Side-chain edits at the interface of a minibinder with an XRE family regulator

Target sequence: MTRIQFRLVEARKKNGLTPNQVSEATGIDMRTLSGLEKGVLRPDPEKLSKLAKLYEVSVDWLRGHINNPKTTLSEDEKAAANAITSYDLAAFLEQPFEHNGKPLNREAKKKLYVMAQLLLDQDD

Starting binder sequence: MSLEELFIKIVRGKASSEEKIEFFRKLAKEPGGLTFMRFLAYIMVRRGSKNEKLLKALEKVLEENQ

This is the structural model for those sequences.
């Protein structure tokens, strides 16, 4: 599992930001930021959310929960994912899926929901 | 091979790693496909997926489409 401090440094450098610029943008003082990047301090959820937003990555990626930094889900989008795992089709259908600026119809969403269920039931 | 044919092979446990990648590449071109794939990856990682090969193929294609 990749440690969060290494992902914090990686994300900051990919965005071309200095620690001072991050401090000014998030309100996190320089000493705290240094401690987070060195792994001496653990970020609370608020600080982690601010850093994730600034760096344009997901909180889940920063925590090492996913490998792709651009696989970003908002809290509302996580509700859609949870609807799949809780077998709540009605909740899933309320989520907008857009293509060319238009939402997918209910039949297309149902197809995606069924596909997800079958793929998630697969073992190696 | 069509998207549907690849899907059936995956569900039956008969798809190669290359066929899993081809499936996700085709799915990525479908309306809502990339968003669906992001949801799928999130779920698989969070619950500790038993299907590491499928997750690897999924993440590879998501990265190709960034």
């Amino acid at each position: 599992m990749t440690r969060i401090q290494f992902r914090l440094v990686e994300a900051r450098k990919k965005n071309g930001l200095t620690p001072n610029q991050v401090s000014e943008a998030t309100g996190i003082d320089m000493r705290t930021l240094s401690g987070l990047e060195k792994g001496v301090l653990r970020p609370d959820p608020e600080k982690l959310s601010k850093l994730a937003k600034l760096y344009e990555v997901s909180v889940d990626w920063l925590r090492g929960h996913i490998n792709n930094p651009k696989t970003t889900l908002s809290e509302d989008e996580k509700a859609a994912a949870n609807a799949i795992t809780s077998y709540d089709l009605a909740a899933f259908l309320e989520q907008p899926f857009e293509h060319n600026g238009k939402p997918l119809n209910r039949e297309a969403k149902k197809k995606l929901y069924v596909m997800a269920q079958l793929l998630l039931d697969q073992d190696d | 091979m069509s998207l549907e044919e690849l899907f059936i092979k995956i569900v039956r446990g008969k798809a190669s790693s290359e066929e899993k990648i081809e499936f996700f590449r085709k799915l990525a071109k479908e309306p809502g496909g990339l968003t669906f794939m992001r949801f799928l990856a999130y779920i698989m990682v969070r619950r500790g997926s038993k299907n590491e090969k499928l997750l690897k193929a999924l993440e590879k294609v998501l990265e190709e489409n960034q």

The target was an XRE family transcriptional regulator from Paenibacillus, possibly a single domain of it, and the binder was a helical miniprotein of 66 residues. Much of the site was nonpolar, formed by target A81 and I84 on one helical stretch and L112, M115, A116, L118, L119 and L120 on another. Around these lay the target's acidic E77, its polar C-terminus, and loops carrying H65 to N68, L73, F97 and H99.

Every effect on binding reported here, like every structure, came from computation rather than experiment. Each design was made from the best one so far, called the parent, and compared with it.

The first design combined L27H and K50P. In the binder's second helix, L27 rested on target M115, while the loop residue K50 grazed target D123 and D124. Computed binding was essentially unchanged, and the starting sequence remained the parent. Both new residues kept those contacts, suggesting that a histidine ring could stand in for leucine against the methionine.

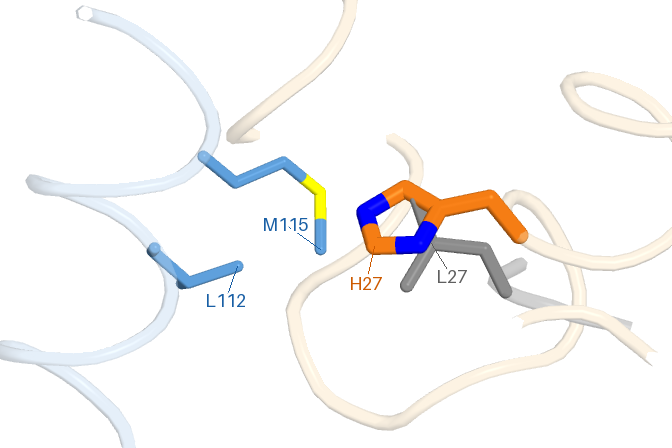
Binder edit L27H beside target L112 and M115, with the old side chain in gray, the new one in orange and the target's residues in blue. In every panel, a dashed line is a polar contact in that particular model; only those that persist from model to model count as bonds in the text.

P31N and I43Y were made together. Binder P31 lay in a loop against target H99, and I43, in the third helix, sat among target A81, I84, T85 and L120. The design came out far behind in the prediction and could not be placed reliably on the target. Tyrosine may have been too large for the isoleucine's niche, or asparagine may have loosened the loop, but the two effects could not be separated.

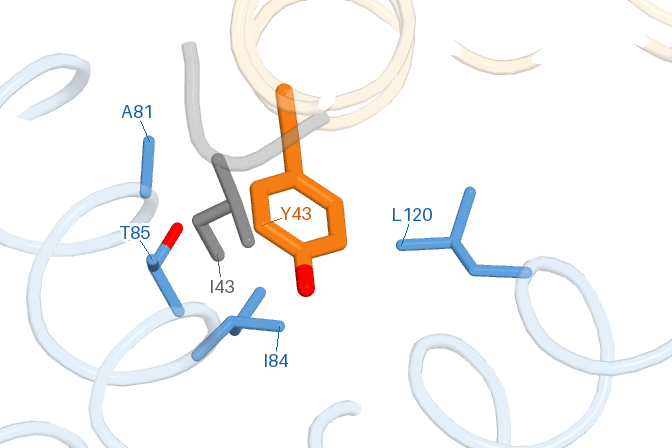
I43Y among target A81, I84, T85 and L120.

Y42A removed a ring from the third helix that had lain across target L73, K78 and A81. By the model, this binder was less likely to bind. Its position on the target was uncertain, but alanine presumably could not cover the surface that tyrosine had buried.

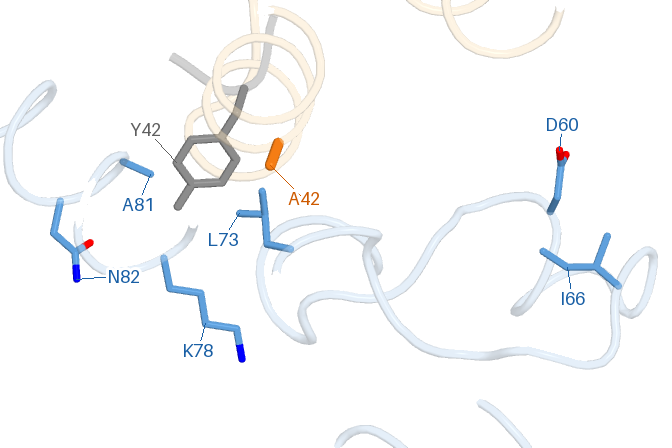
Y42A with target residues including L73, K78 and A81.

Further along that helix, V45K put a long, positively charged side chain in place of a valine touching target I66. Computed binding held about level, and the edit was not kept. Lysine found no lasting partner, while binder L54 picked up target Q122. The valine's contact was apparently either minor or easily offset.

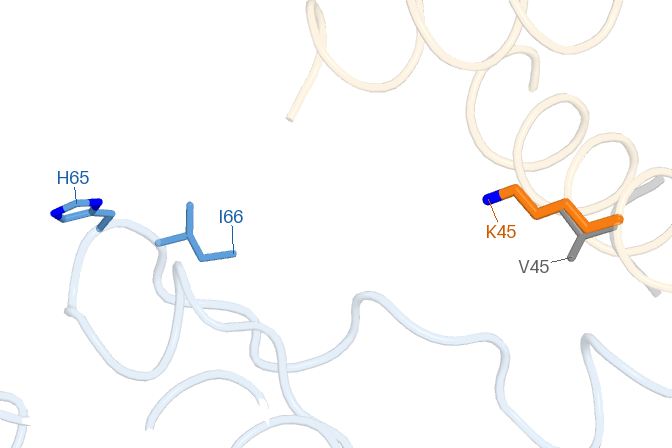
V45K near target H65 and I66.

The next design paired I43M, in the niche lined by target A81, I84, T85 and L120, with E52R, at a fourth-helix position that brushed target D124. Computed binding went down, and no dependable arrangement of the complex emerged. Flexible methionine may have fitted less well than branched isoleucine, although the charge reversal could also have contributed.

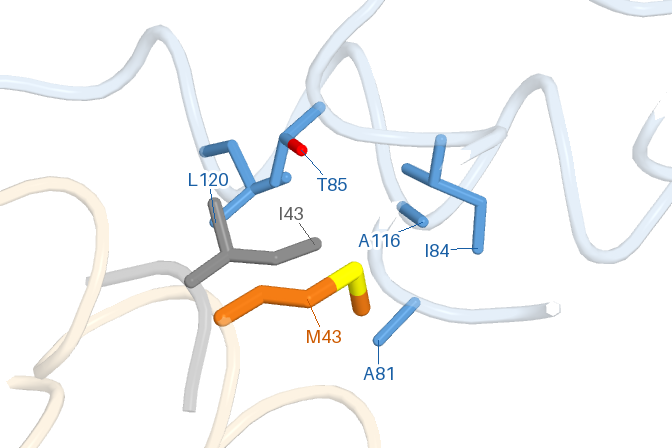
I43M among target A81, I84, T85, A116 and L120.

F36K was accompanied by E63Q. Binder F36 projected from the third helix onto target L112, M115, A116 and L119, whereas binder E63 only skimmed target N68. The model made this design far less likely to bind and gave it no trustworthy placement. Burying a charge against nonpolar side chains is costly, so lysine was the likelier cause, though it was not tested alone.

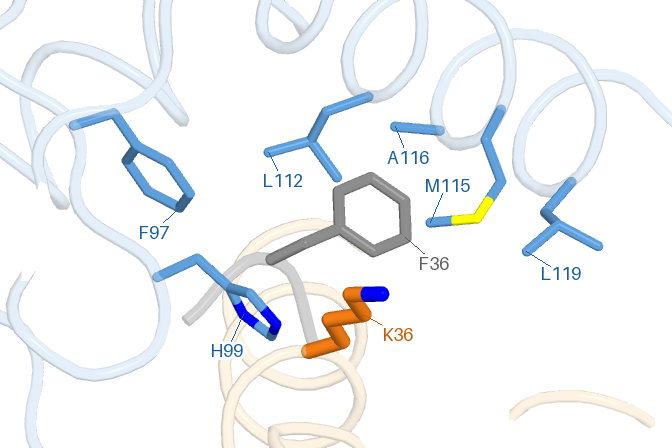
F36K with target residues including L112, M115, A116 and L119.

K50R exchanged one basic residue for another in the binder loop that lightly met target D123 and D124. The design came out about even with the parent in the prediction and was set aside. R50 formed a hydrogen bond with target D124, but this joined the two backbones and made no direct use of the new side chain.

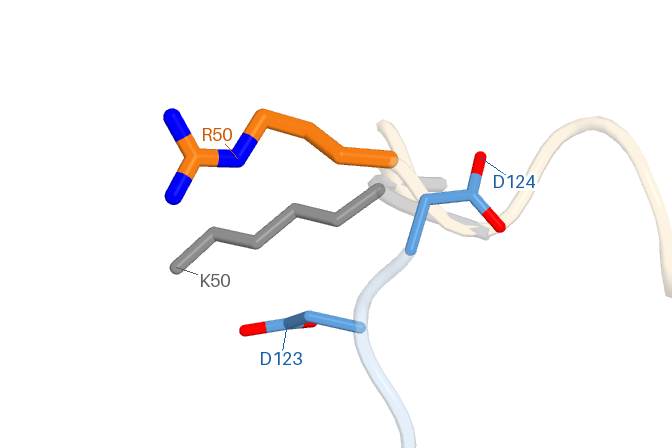
K50R near target D123 and D124, with the old binder laid onto the new pose.

E4Q and E59R together removed two negative charges. Binder E4, in the first helix, had no regular target partner, and E59, in the fourth, was at the fringe of target N67 and N68. Computed binding fell. The complex was too uncertain to interpret, and the sparse original contacts did not explain the loss.

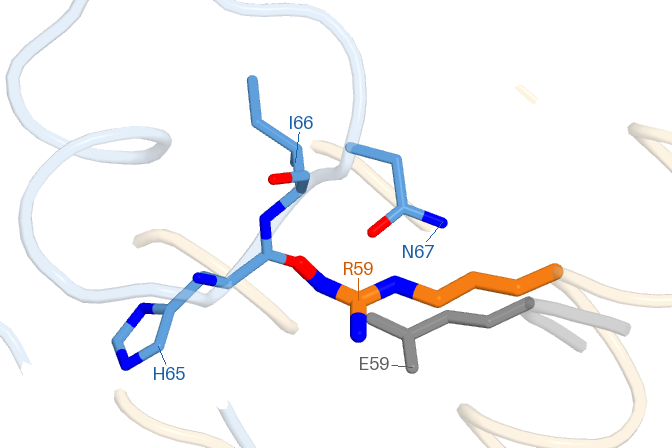
E59R near target H65, I66 and N67.

V45E and E52K altered the valine resting on target I66 and the glutamate just reaching target D124. By the model, binding was about as likely as before, so the parent stood. Binder E45 retained I66 and hydrogen-bonded to the backbone of target N67, and the backbone of binder K52 bonded to D124. Binder F39 lost target F92, however, which may have offset these additions.

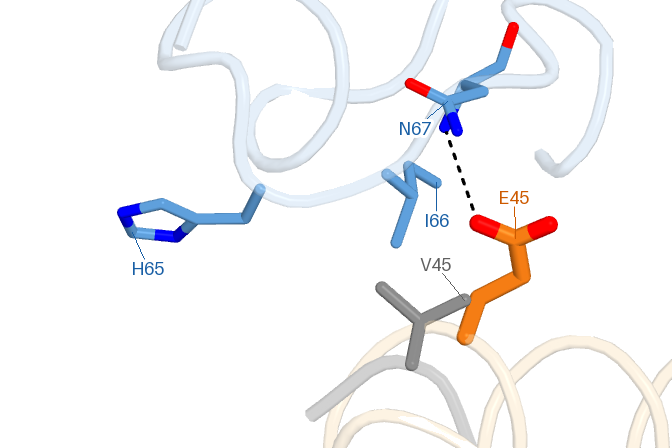
V45E beside target H65, I66 and N67.

V45D was then combined with L54Y, changing the same valine on target I66 and a fourth-helix leucine that scarcely reached target L119 and D124. This design came out ahead in the prediction and became the parent. Binder D45 lay against target I66 and N67, with hydrogen bonds to the N67 side chain and the backbones of N67 and N68. Binder Y54 settled on target Q122 and bonded through its backbone to D124, while binder Y42 gained target I66 and T71. The short carboxylate plausibly suited the loop's amide groups, but either edit could have supplied the gain.

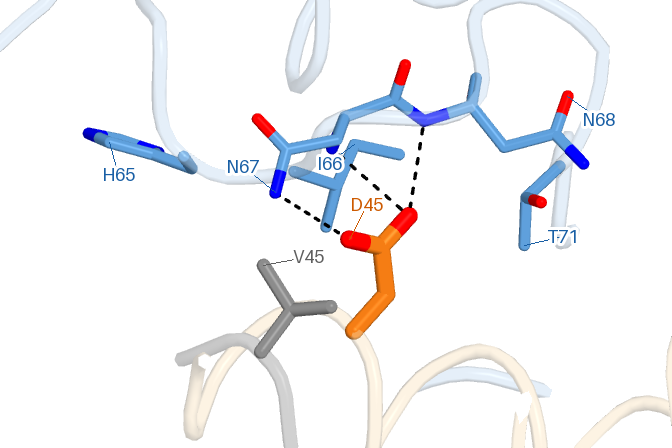
V45D with target H65, I66, N67, N68 and T71.

In the new parent, M44 of the third helix touched target L120, and the next edit was M44L. Computed binding went down. Leucine still met L120, and binder F36 and Y54 gained contact with target L119, but binder I10 and F23 lost L119 and V11 lost target L118. The branched side chain may have shifted how the first two helices sat on the target.

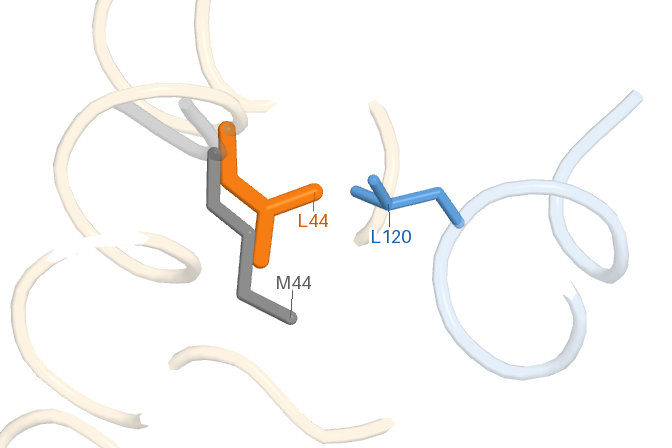
M44L beside target L120.

D45S replaced the aspartate that was hydrogen-bonded to target N67 and N68. The resulting binder was less likely to bind, by the model. Serine touched only target H65, and the aspartate's bonds disappeared, as did one from binder E59 to target N68. Because binder Y54 was still present, this comparison indicated that aspartate itself contributed, probably by holding the target loop.

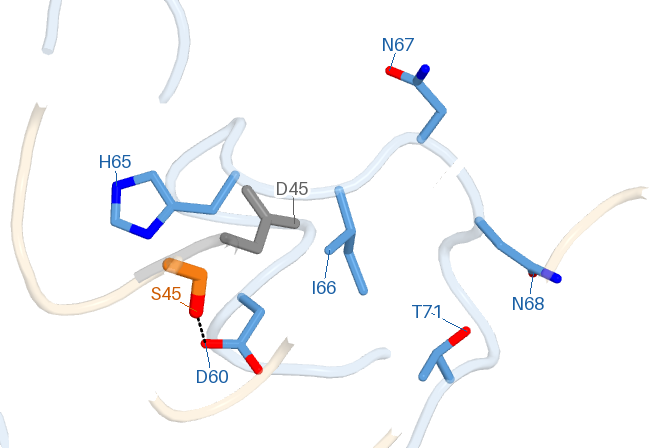
D45S with target residues including H65, I66, N67 and N68.

F36V substituted a small, branched side chain for the ring lying on target L112, M115 and A116. Computed binding went up, and the edit was carried forward. Valine only grazed those residues and target F97, but nearby binder F39 gained target A81, I84 and Q95. Removing bulk may have let the third helix settle differently, while keeping the position nonpolar, as lysine had not.

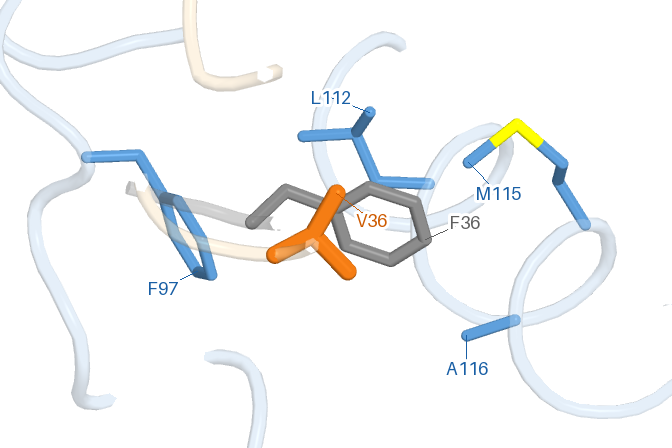
F36V among target F97, L112, M115 and A116.

F24L and E59A followed as a pair. Binder F24, in the second helix, made marginal contact with target L119, and binder E59 was hydrogen-bonded to target N68. The design fell behind its parent in the prediction. Neither new residue held on to the target, and binder R47 lost its bond to the backbone of target L120. The missing polar contacts offered one explanation, and altered packing within the binder another.

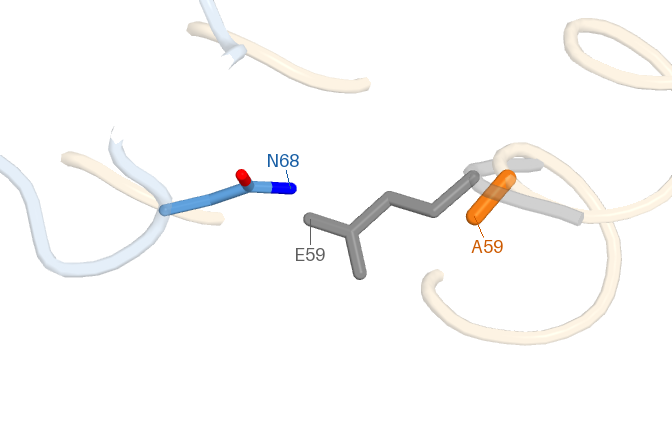
E59A near target N68.

F7A truncated a first-helix residue that covered target M115, L118 and L119. By the model, binding became less likely. Alanine made no persistent contact, and binder N51 and E52 lost hydrogen bonds to the target's C-terminal residues. The large ring was probably needed to reach this hydrophobic patch.

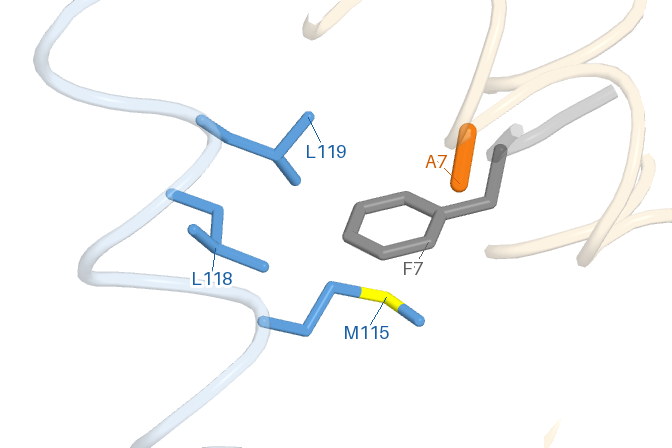
F7A opposite target M115, L118 and L119.

L27V shortened the second-helix leucine lying against target M115. Computed binding hardly moved, and the parent was retained. Valine still reached M115, as histidine had earlier, which suggested that this contact tolerated several shapes.

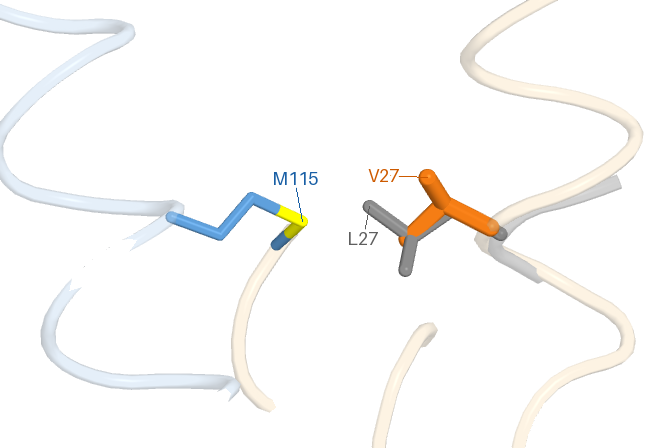
L27V beside target M115.

F23M and F39I replaced two aromatic residues at once. Binder F23, in the second helix, touched target L119, while F39, in the third, spread over target L73, E77, A80, A81, I84, F92, Q95 and F97. The design was more likely to bind, by the model, and became the parent. M23 kept its predecessor's contact, and I39 met only target E77, A81 and F97. Meanwhile binder T35 gained target E77, V36 gained target L112, and I10 moved from target L119 to Q122. Smaller nonpolar side chains may have let their neighbours fit better, though neither edit could be credited alone.

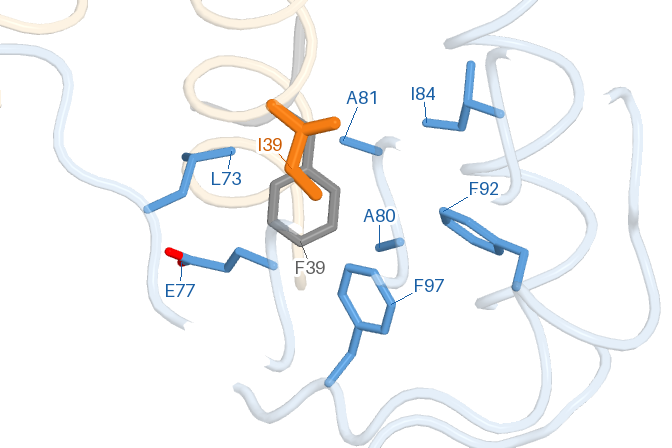
F39I with target residues including E77, A81, F92 and F97.

P31A changed only the loop proline that leaned on target H99. Computed binding dropped steeply, and the binder's placement became unreliable. Proline restricts the backbone and may have shaped the turn leading into the third helix. The result also suggested that P31N could have accounted for much of the earlier loss seen together with I43Y.

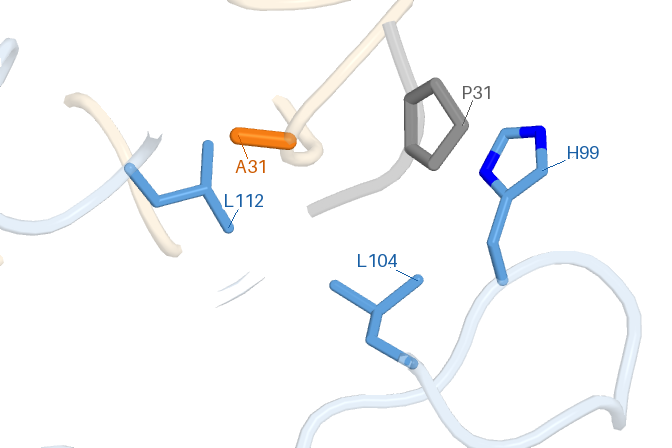
P31A near target H99, L104 and L112, with the variant laid onto the parent's pose.

L40Y and R47Y introduced two tyrosines into the third helix. Binder L40 had touched target A116, L119 and L120, while binder R47 had lain against L120, bonded to its backbone and formed a salt bridge with target D123. The design came out far behind in the prediction. Y40 kept target L119 and L120 and bonded to the L119 backbone, but Y47 touched only target T85. Binder V36 also lost target A116, and M44 lost target L120. Crowding at position 40 and loss of the arginine's polar contacts were both plausible causes.

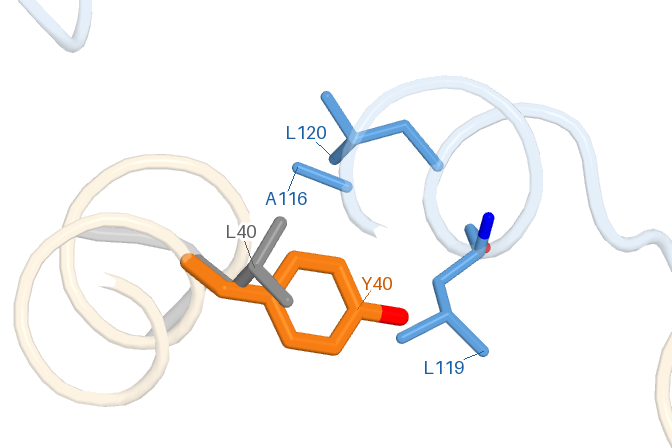
L40Y beside target A116, L119 and L120.

The best design overall therefore carried F23M, F36V, F39I, V45D and L54Y. It came out far ahead of the starting binder in the prediction, and its interface was modelled with confidence.

Final binder sequence: MSLEELFIKIVRGKASSEEKIEMFRKLAKEPGGLTVMRILAYIMDRRGSKNEKYLKALEKVLEENQ

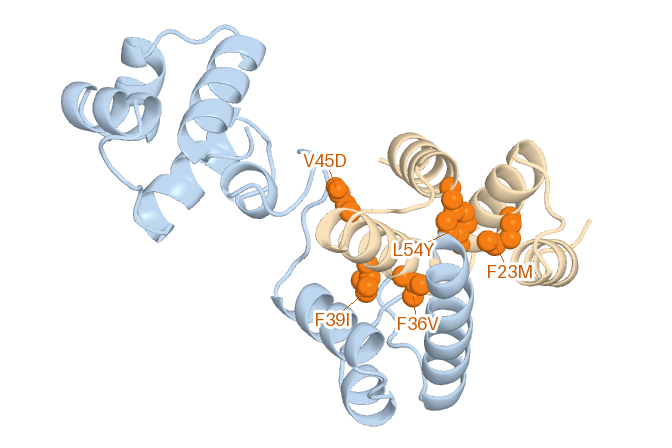
The whole final complex, with the target in pale blue, the binder in pale orange and the side chains that differ from the start as orange spheres.

Taken together, the predictions favored a nonpolar face centred on the binder's third helix, with bulk in selected places. Rings were preferred to alanine at binder F7, over target M115, L118 and L119, and at binder Y42, beside target I66 and L73. At binder position 36, valine outdid phenylalanine. The best design also had aliphatic residues at 39, 40 and 43, facing target F97, A116 and I84 respectively, and methionine at 23, although the evidence for these came from paired edits. Single edits supported methionine at binder position 44 and, most strongly, proline at 31.

At the edges, the predictions favored polar partners, most clearly binder D45 against target N67 and N68. Binder E59 at target N68, R47 at target D123 and Y54 at target Q122 fitted the same pattern, but were never changed alone. Binder positions 27 and 50 tolerated the replacements tried. The changes to avoid, by the model, were removing the loop proline, cutting either ring back to alanine, and trading M44 for leucine or D45 for serine, and probably also placing a charge at 36 or tyrosine at 40 or 47.